# Editing a minibinder against a nuclear transport factor 2 family protein

An asparagine stood at the middle of the site, a polar side chain on a helix rich in alanine, with a loop and several strands nearby. The target was a nuclear transport factor 2 family protein from an unclassified Kitasatospora, possibly a single domain of it, and the binder was a 71-residue minibinder. All structures and binding outcomes described here were computed, and none was measured.

Target sequence: MQAEHVYARILDFYARQMRTIDEGDAVGWAATFTEDGVFASNGLPAPVRGRAAIEAGTLANLAARRAEGVAHRHLLSALTVEPRGADEVFARSYVLVLENRAGRPPQPFVSTVLEDVLVRRDAAADWQVRSRSVLRDDVRAPATPAAQDFAPQDFVPQDFVPQDFVPQDARTSGLRTSGTGDA

Starting binder: DDDDDEDEEAVRELLEALRAMGNPDVGDAVIRVLRKDKKAIKGLAKLVREMAEEAGEDPADVLKALLRYFW

The predicted pose of the binder on its target:
């Protein structure tokens, strides 16, 4: 399958995934993760490991939204896809979440950067999330790196992490030649 | 049986935290949803306990984060 088809398939995957949680389907949303999938965020104190745990946490979260009379809308944009193998990609995007209450104008709730490792069984199979890292822009420091391709010791202490630091060289070069633009 | 005892203790702790939340309507609603599905309530209780242990944090704070910020 050509690179353009993979990109389009992944956009469609995200559209379906975001609708699943926006429509309150915790089981369907959790099924978009692999059985051993990991969900991490700098808004959580530890990663959520495994599809069953993801489902349980999502069901509880959605029940809380219903109790509060709130509906959310996840808007994904700025998707980039880096191949890591025939059936594995690293995907980066922005997700803006709107918060809605009946009779009120929509409000921005959270702005995030989404970093996913997506896998599929073969070229005909649908994509699934093996690892998701959600970086909330309203939280100063990441809690735990997601299950990324690099080990945690590649990770310098937070007060030294380049996140507070945009290298002059990256700005000067102007070219995002090999995904050095994690930021 | 040993797993059942541990699961029951974790569920009791979860229900206690849900009832003690600052917004009791939210806690009650979550309980109502979860009581219909024993697998889901055990799963959430296990999740909260394991995250709290991994993070070194109070299970109630873990629960508040899950209910507010989990996607």
């Amino acid at each position: 399958m050509q690179a353009e088809h993979v990109y389009a398939r992944i956009l469609d995957f995200y559209a379906r995934q975001m609708r699943t949680i926006d429509e309150g389907d915790a089981v369907g949303w959790a099924a978009t993760f692999t059985e051993d999938g990991v969900f991490a965020s700098n808004g959580l104190p530890a990663p959520v490991r495994g599809r069953a745990a993801i489902e349980a946490g999502t069901l509880a979260n959605l029940a809380a939204r219903r109790a509060e009379g709130v509906a959310h809308r996840h808007l994904l944009s700025a998707l980039t896809v880096e191949p890591r193998g025939a059936d594995e990609v690293f995907a980066r995007s922005y997700v803006l979440v709107l918060e809605n209450r009946a009779g009120r104008p929509p409000q921005p709730f959270v702005s995030t950067v989404l970093e996913d490792v997506l896998v599929r069984r073969d070229a005909a199979a649908d994509w699934q999330v093996r690892s998701r890292s959600v970086l909330r822009d309203d939280v100063r420091a990441p809690a735990t790196p997601a299950a990324q391709d690099f080990a945690p010791q590649d990770f310098v202490p937070q007060d030294f992490v380049p996140q507070d630091f945009v290298p002059q060289d990256a700005r000067t070069s102007g070219l995002r030649t090999s995904g050095t633009g994690d930021a | 049986d040993d797993d059942d005892d541990e699961d029951e203790e974790a569920v009791r702790e979860l229900l206690e935290a849900l009832r003690a939340m600052g917004n009791p309507d939210v806690g009650d609603a979550v309980i109502r949803v979860l009581r219909k599905d024993k697998k889901a309530i055990k799963g959430l209780a296990k999740l909260v306990r394991e995250m709290a242990e991994e993070a070194g944090e109070d299970p109630a704070d873990v629960l508040k984060a899950l209910l507010r910020y989990f996607w």

In the starting model, the binder's second and third helices lay along the target helix bearing that asparagine, N61, and the third also covered target P45 and A46. The binder's fourth helix and aromatic tail, Y69, F70 and W71, reached toward the strands. A script chose the edits, applying each to the best design so far.

## 1. D37N

For the D37N variant, the predicted strength of binding persisted. Neither aspartate nor asparagine at this binder loop position held a lasting contact with the target, so the charge apparently mattered little. The starting design was retained.

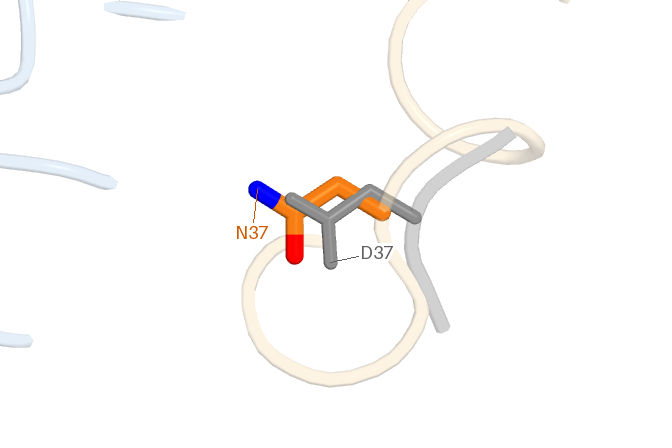
D37N is shown with the old side chain gray and the new one orange; target residues, blue in these close-ups, are too distant to be drawn here. Dashes in these pictures mark polar contacts in a single prediction; the text follows the consensus of the predictions, so the two can differ.

## 2. F70D

The affinity predicted for F70D improved on the best design so far. In the binder's tail, F70 had filled a largely hydrophobic pocket formed by target F39, L44, V48, I54, G57 and T58. The aspartate instead lay against target F109 and V110 and formed a salt bridge with R136.

The pocket did not stay empty. Binder W71 left target H74 and moved in, also reaching W29, while binder Y69 settled against target F39. The gain plausibly came from this rearrangement as a whole, which paired complementary charges and seated a large ring in the pocket. F70D was carried forward.

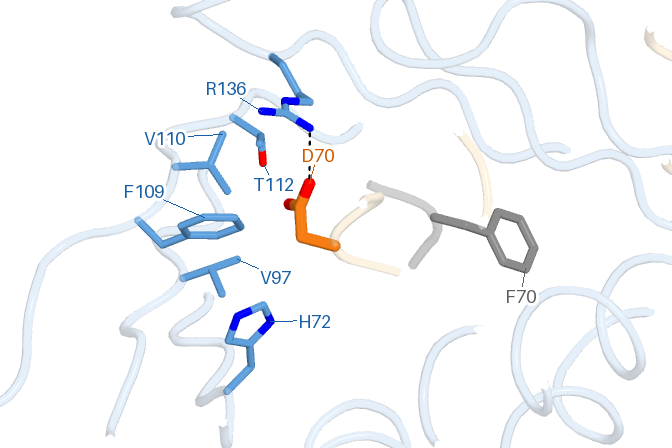
F70D is shown with the old binder laid onto the new pose, beside target F109, V110 and R136.

## 3. V30I+Y69K

When V30I+Y69K was applied to the binder, predicted binding went down. In the second helix, isoleucine kept the valine's contacts with target A63 and A64 but lost A60. In the tail, lysine preserved the tyrosine's hydrogen bond to target S41, yet replaced a ring with a positive charge close to target R136. Repulsion was a reasonable explanation, although the two edits were not separated. The candidate was dropped.

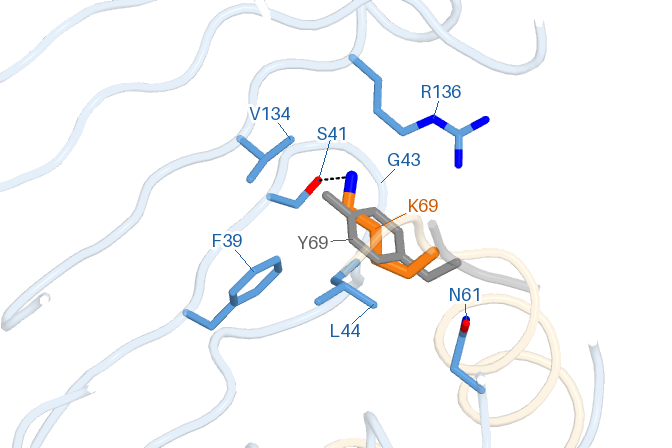
Y69K is shown among target F39, S41, L44 and R136.

## 4. Y69F

The bottom line on Y69F was that computed binding was unaffected. Removing the hydroxyl cost the hydrogen bond to target S41, but the ring stayed against F39, G43 and L44, and the backbone still bonded to N61. The ring therefore seemed to matter more than its hydroxyl. Tyrosine was kept.

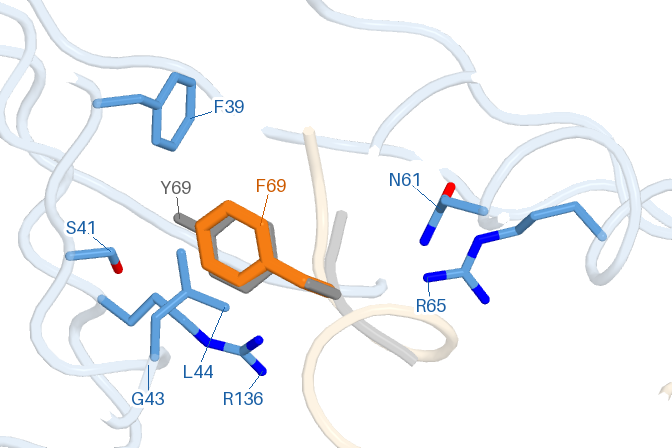
Y69F is shown beside target F39, S41, G43 and L44.

## 5. D70L

For the D70L variant, the modelled strength of binding shrank. Leucine gave up the salt bridge with target R136 and turned toward F39 and G57, while binder W71 returned to target H74. This resembled the starting arrangement, suggesting that a hydrophobic residue at position 70 competed with the tryptophan for the pocket. Aspartate remained.

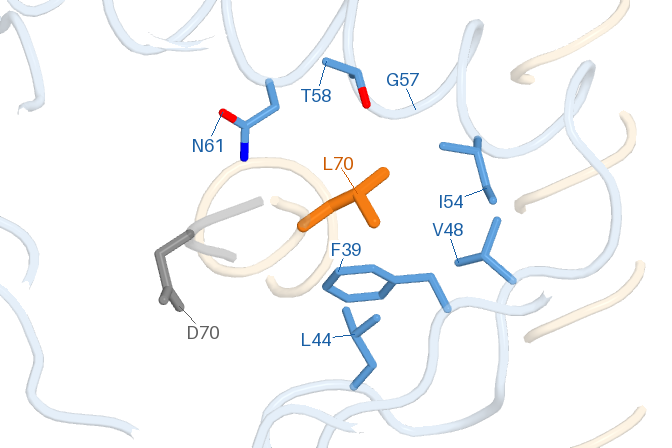
D70L is shown with the old binder laid onto the new pose, near target F39, G57 and N61.

## 6. A29G+W71F

The affinity predicted for A29G+W71F did not depart from that of the best design so far. Position 29, in the binder's second helix, only grazed target A63 and A67 with either residue. F71 occupied the tryptophan's pocket, though it no longer reached I54. Binder D70 exchanged its salt bridge for hydrogen bonds to target H72 and H74, so R136 appeared not to be its only suitable partner. Neither edit was kept.

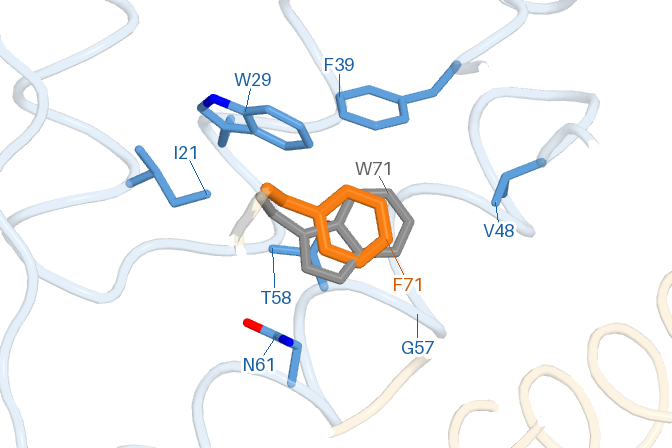
W71F is shown in the pocket lined by target W29, F39, V48 and T58.

## 7. N23Q+A29P

With N23Q+A29P applied, computed binding went down. Binder loop position 23 stayed at the fringe of target E68. P29 rested more firmly on target A67, but its neighbour V30 lost target A60. Proline lacks a backbone amide hydrogen and may have disturbed the second helix, though the glutamine could not be excluded as a cause. The pair was discarded.

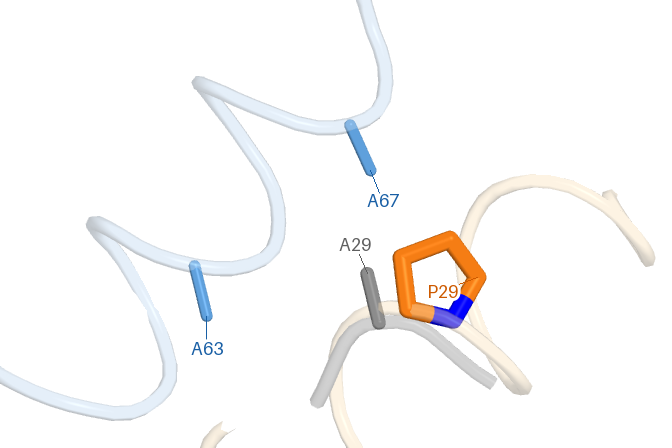
A29P is shown next to target A63 and A67.

## 8. G43N+L44F

On balance, G43N+L44F brought improved binding in the model. Both edits lay in the binder's third helix. F44 kept the leucine's contacts with target A56 and A60 and extended to G57, while N43 only brushed A52 and A56. Binder L34 also gained target A60.

Alanine and glycine leave a shallow helix surface that a broad ring can cover, which offered a likely explanation. Replacing the binder's glycine might also have steadied its helix, and no candidate isolated either edit. Both were carried forward.

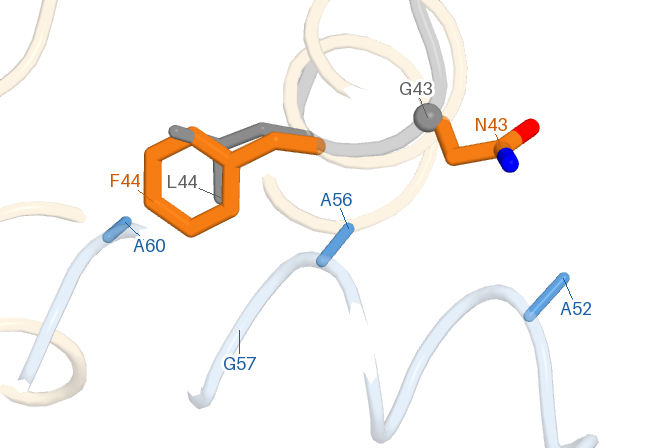
G43N+L44F is shown facing target A52, A56, G57 and A60.

## 9. R68E

For the R68E variant, the expected strength of binding held steady. This residue, at the end of the binder's fourth helix, hydrogen-bonded to target R65 through its backbone both before and after. Such a bond does not require a particular side chain, which probably explained the tolerance of a reversed charge. Arginine stayed.

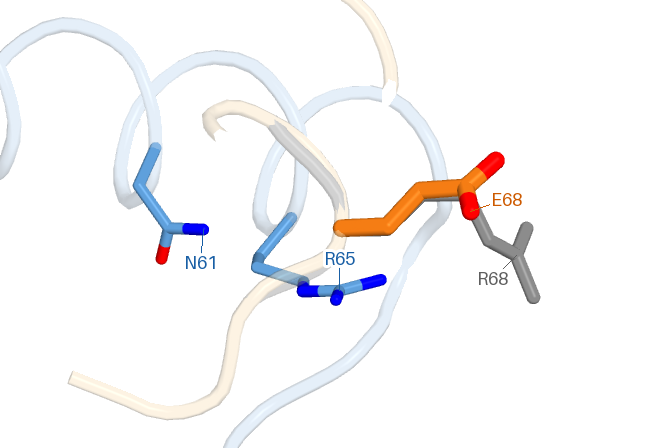
R68E is shown near target N61 and R65.

## 10. E16R

The affinity computed for E16R matched that of the best design so far. This position in the binder's first helix had no persistent contact with the target under either charge, and the edit was not adopted.

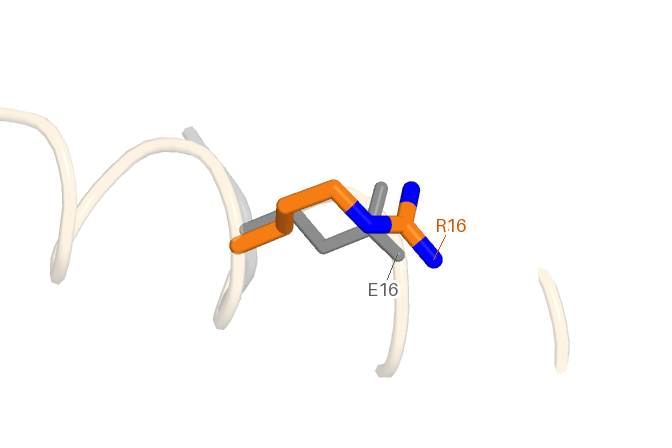
E16R is shown with no target residue near enough to be drawn.

## 11. A29G+W71F

When A29G+W71F was applied again, now alongside N43 and F44, predicted binding stayed flat. G29 merely skimmed target A63. F71 again lost target I54, this time adding L44, and binder D70 once more traded R136 for H72. The smaller ring seemed an adequate substitute, but the edits were not kept.

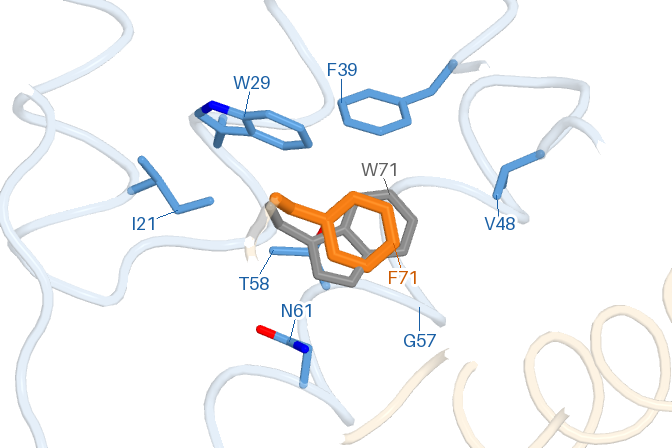
W71F is shown among target W29, F39, V48 and N61.

## 12. M51S+W71F

The net result of M51S+W71F was unaffected binding in the model. M51, in the binder's third helix, had covered target P45 and A46, whereas serine made only glancing contact with A46 and P47. F71 stayed in the pocket but lost target V48 and I54. Binder V62 came to rest on target P45, perhaps offsetting the missing methionine. The best design so far stood.

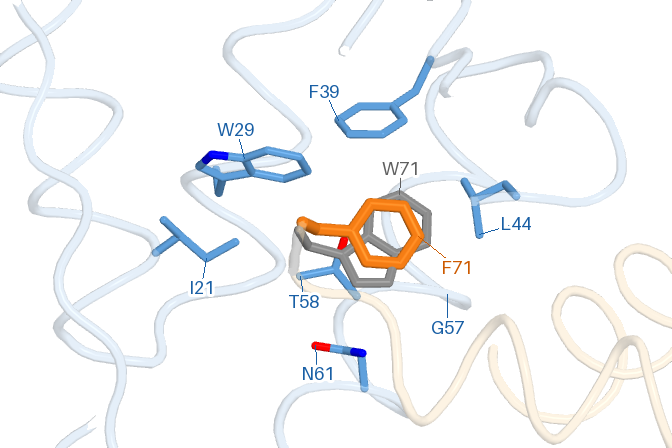
W71F is shown beside target W29, F39, L44 and T58.

## 13. M51Y+A65R

For the M51Y+A65R variant, the predicted strength of binding diminished. Y51 added contact with target L44 and a hydrogen bond to the backbone of A46. In the fourth helix, however, R65 of the binder only grazed target G43 and P45, where alanine had sat against P45. Binder L47 lost target A53, and binder E54 lost its salt bridge with target R49. Two larger side chains may have crowded this target loop, but their effects could not be told apart. Both were dropped.

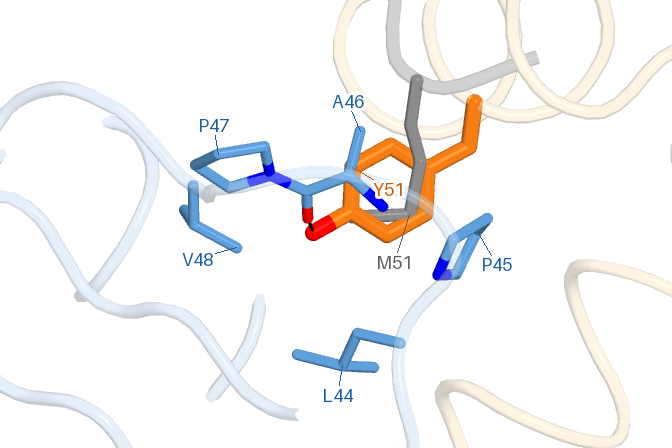
M51Y is shown against the target loop from L44 to V48.

## 14. W71F

The affinity modelled for W71F alone showed no departure from the best design so far. Phenylalanine kept target W29, F39, G57, T58 and N61, lost V48 and I54, and gained L44, while binder D70 again switched from R136 to H72. This supported the inference that either aromatic residue suited the pocket. Tryptophan was retained.

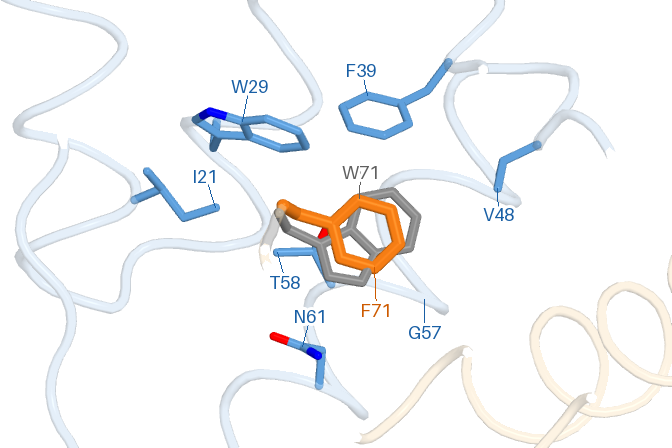
W71F is shown with target W29, F39, G57 and T58.

## 15. D37N

When D37N was applied to the current binder, expected binding stayed level. The loop asparagine now came faintly into contact with target E55, apparently too little to matter, and was not kept.

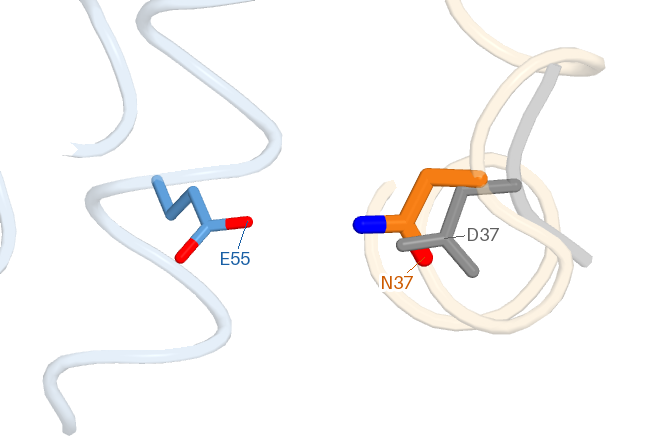
D37N is shown near target E55.

## 16. V33T

The verdict on V33T was that predicted binding was unchanged. Threonine, similar to valine in shape, preserved the contact between the binder's second helix and target A63, and its hydroxyl found no target partner. Valine remained.

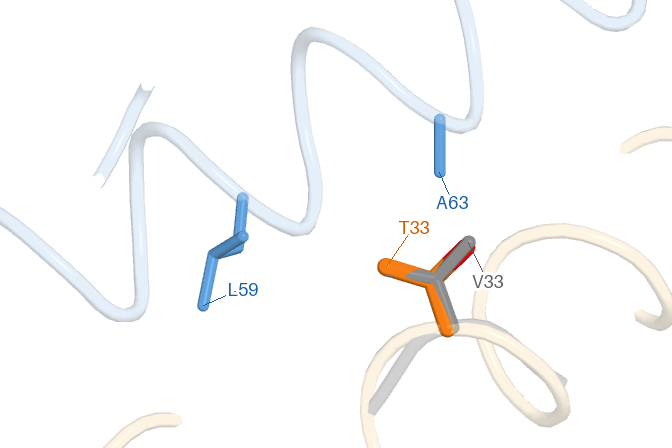
V33T is shown beside target L59 and A63.

## What the predictions favored

The best design overall was candidate 8, carrying G43N+L44F+F70D. It was predicted to bind far better than the starting design, with a confidently modelled interface.

Final binder: DDDDDEDEEAVRELLEALRAMGNPDVGDAVIRVLRKDKKAIKNFAKLVREMAEEAGEDPADVLKALLRYDW

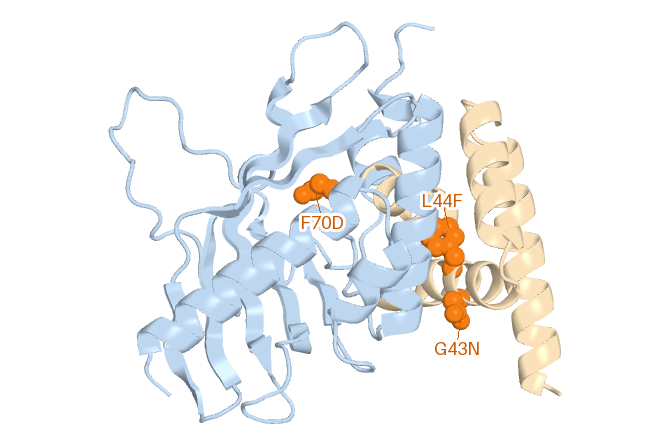
The final complex is shown with the target pale blue, the binder pale orange, and side chains that differ from the start as orange spheres.

In the binder's tail, the predictions favored an aromatic ring at position 69 against target F39 and L44, aspartate at 70 within reach of R136 or H72, and tryptophan or phenylalanine at 71 in the pocket by W29. The backbone of binder residues 66 to 69 supplied hydrogen bonds to target N61 and R65.

Along the target's alanine-rich helix, the favored surface was mostly hydrophobic, comprising binder V26, V30, L34, L47, L67 and F44, the last introduced together with N43. Binder M51, A55 and A65 covered target P45, and binder E54 paired with target R49. Binder positions 16, 33, 37 and 68 tolerated the substitutions tried.

The clearest thing to avoid was a hydrophobic residue at position 70. On the weaker evidence of paired edits, the predictions also disfavored a positive charge at 69 near target R136, proline at 29, and added bulk at both 51 and 65.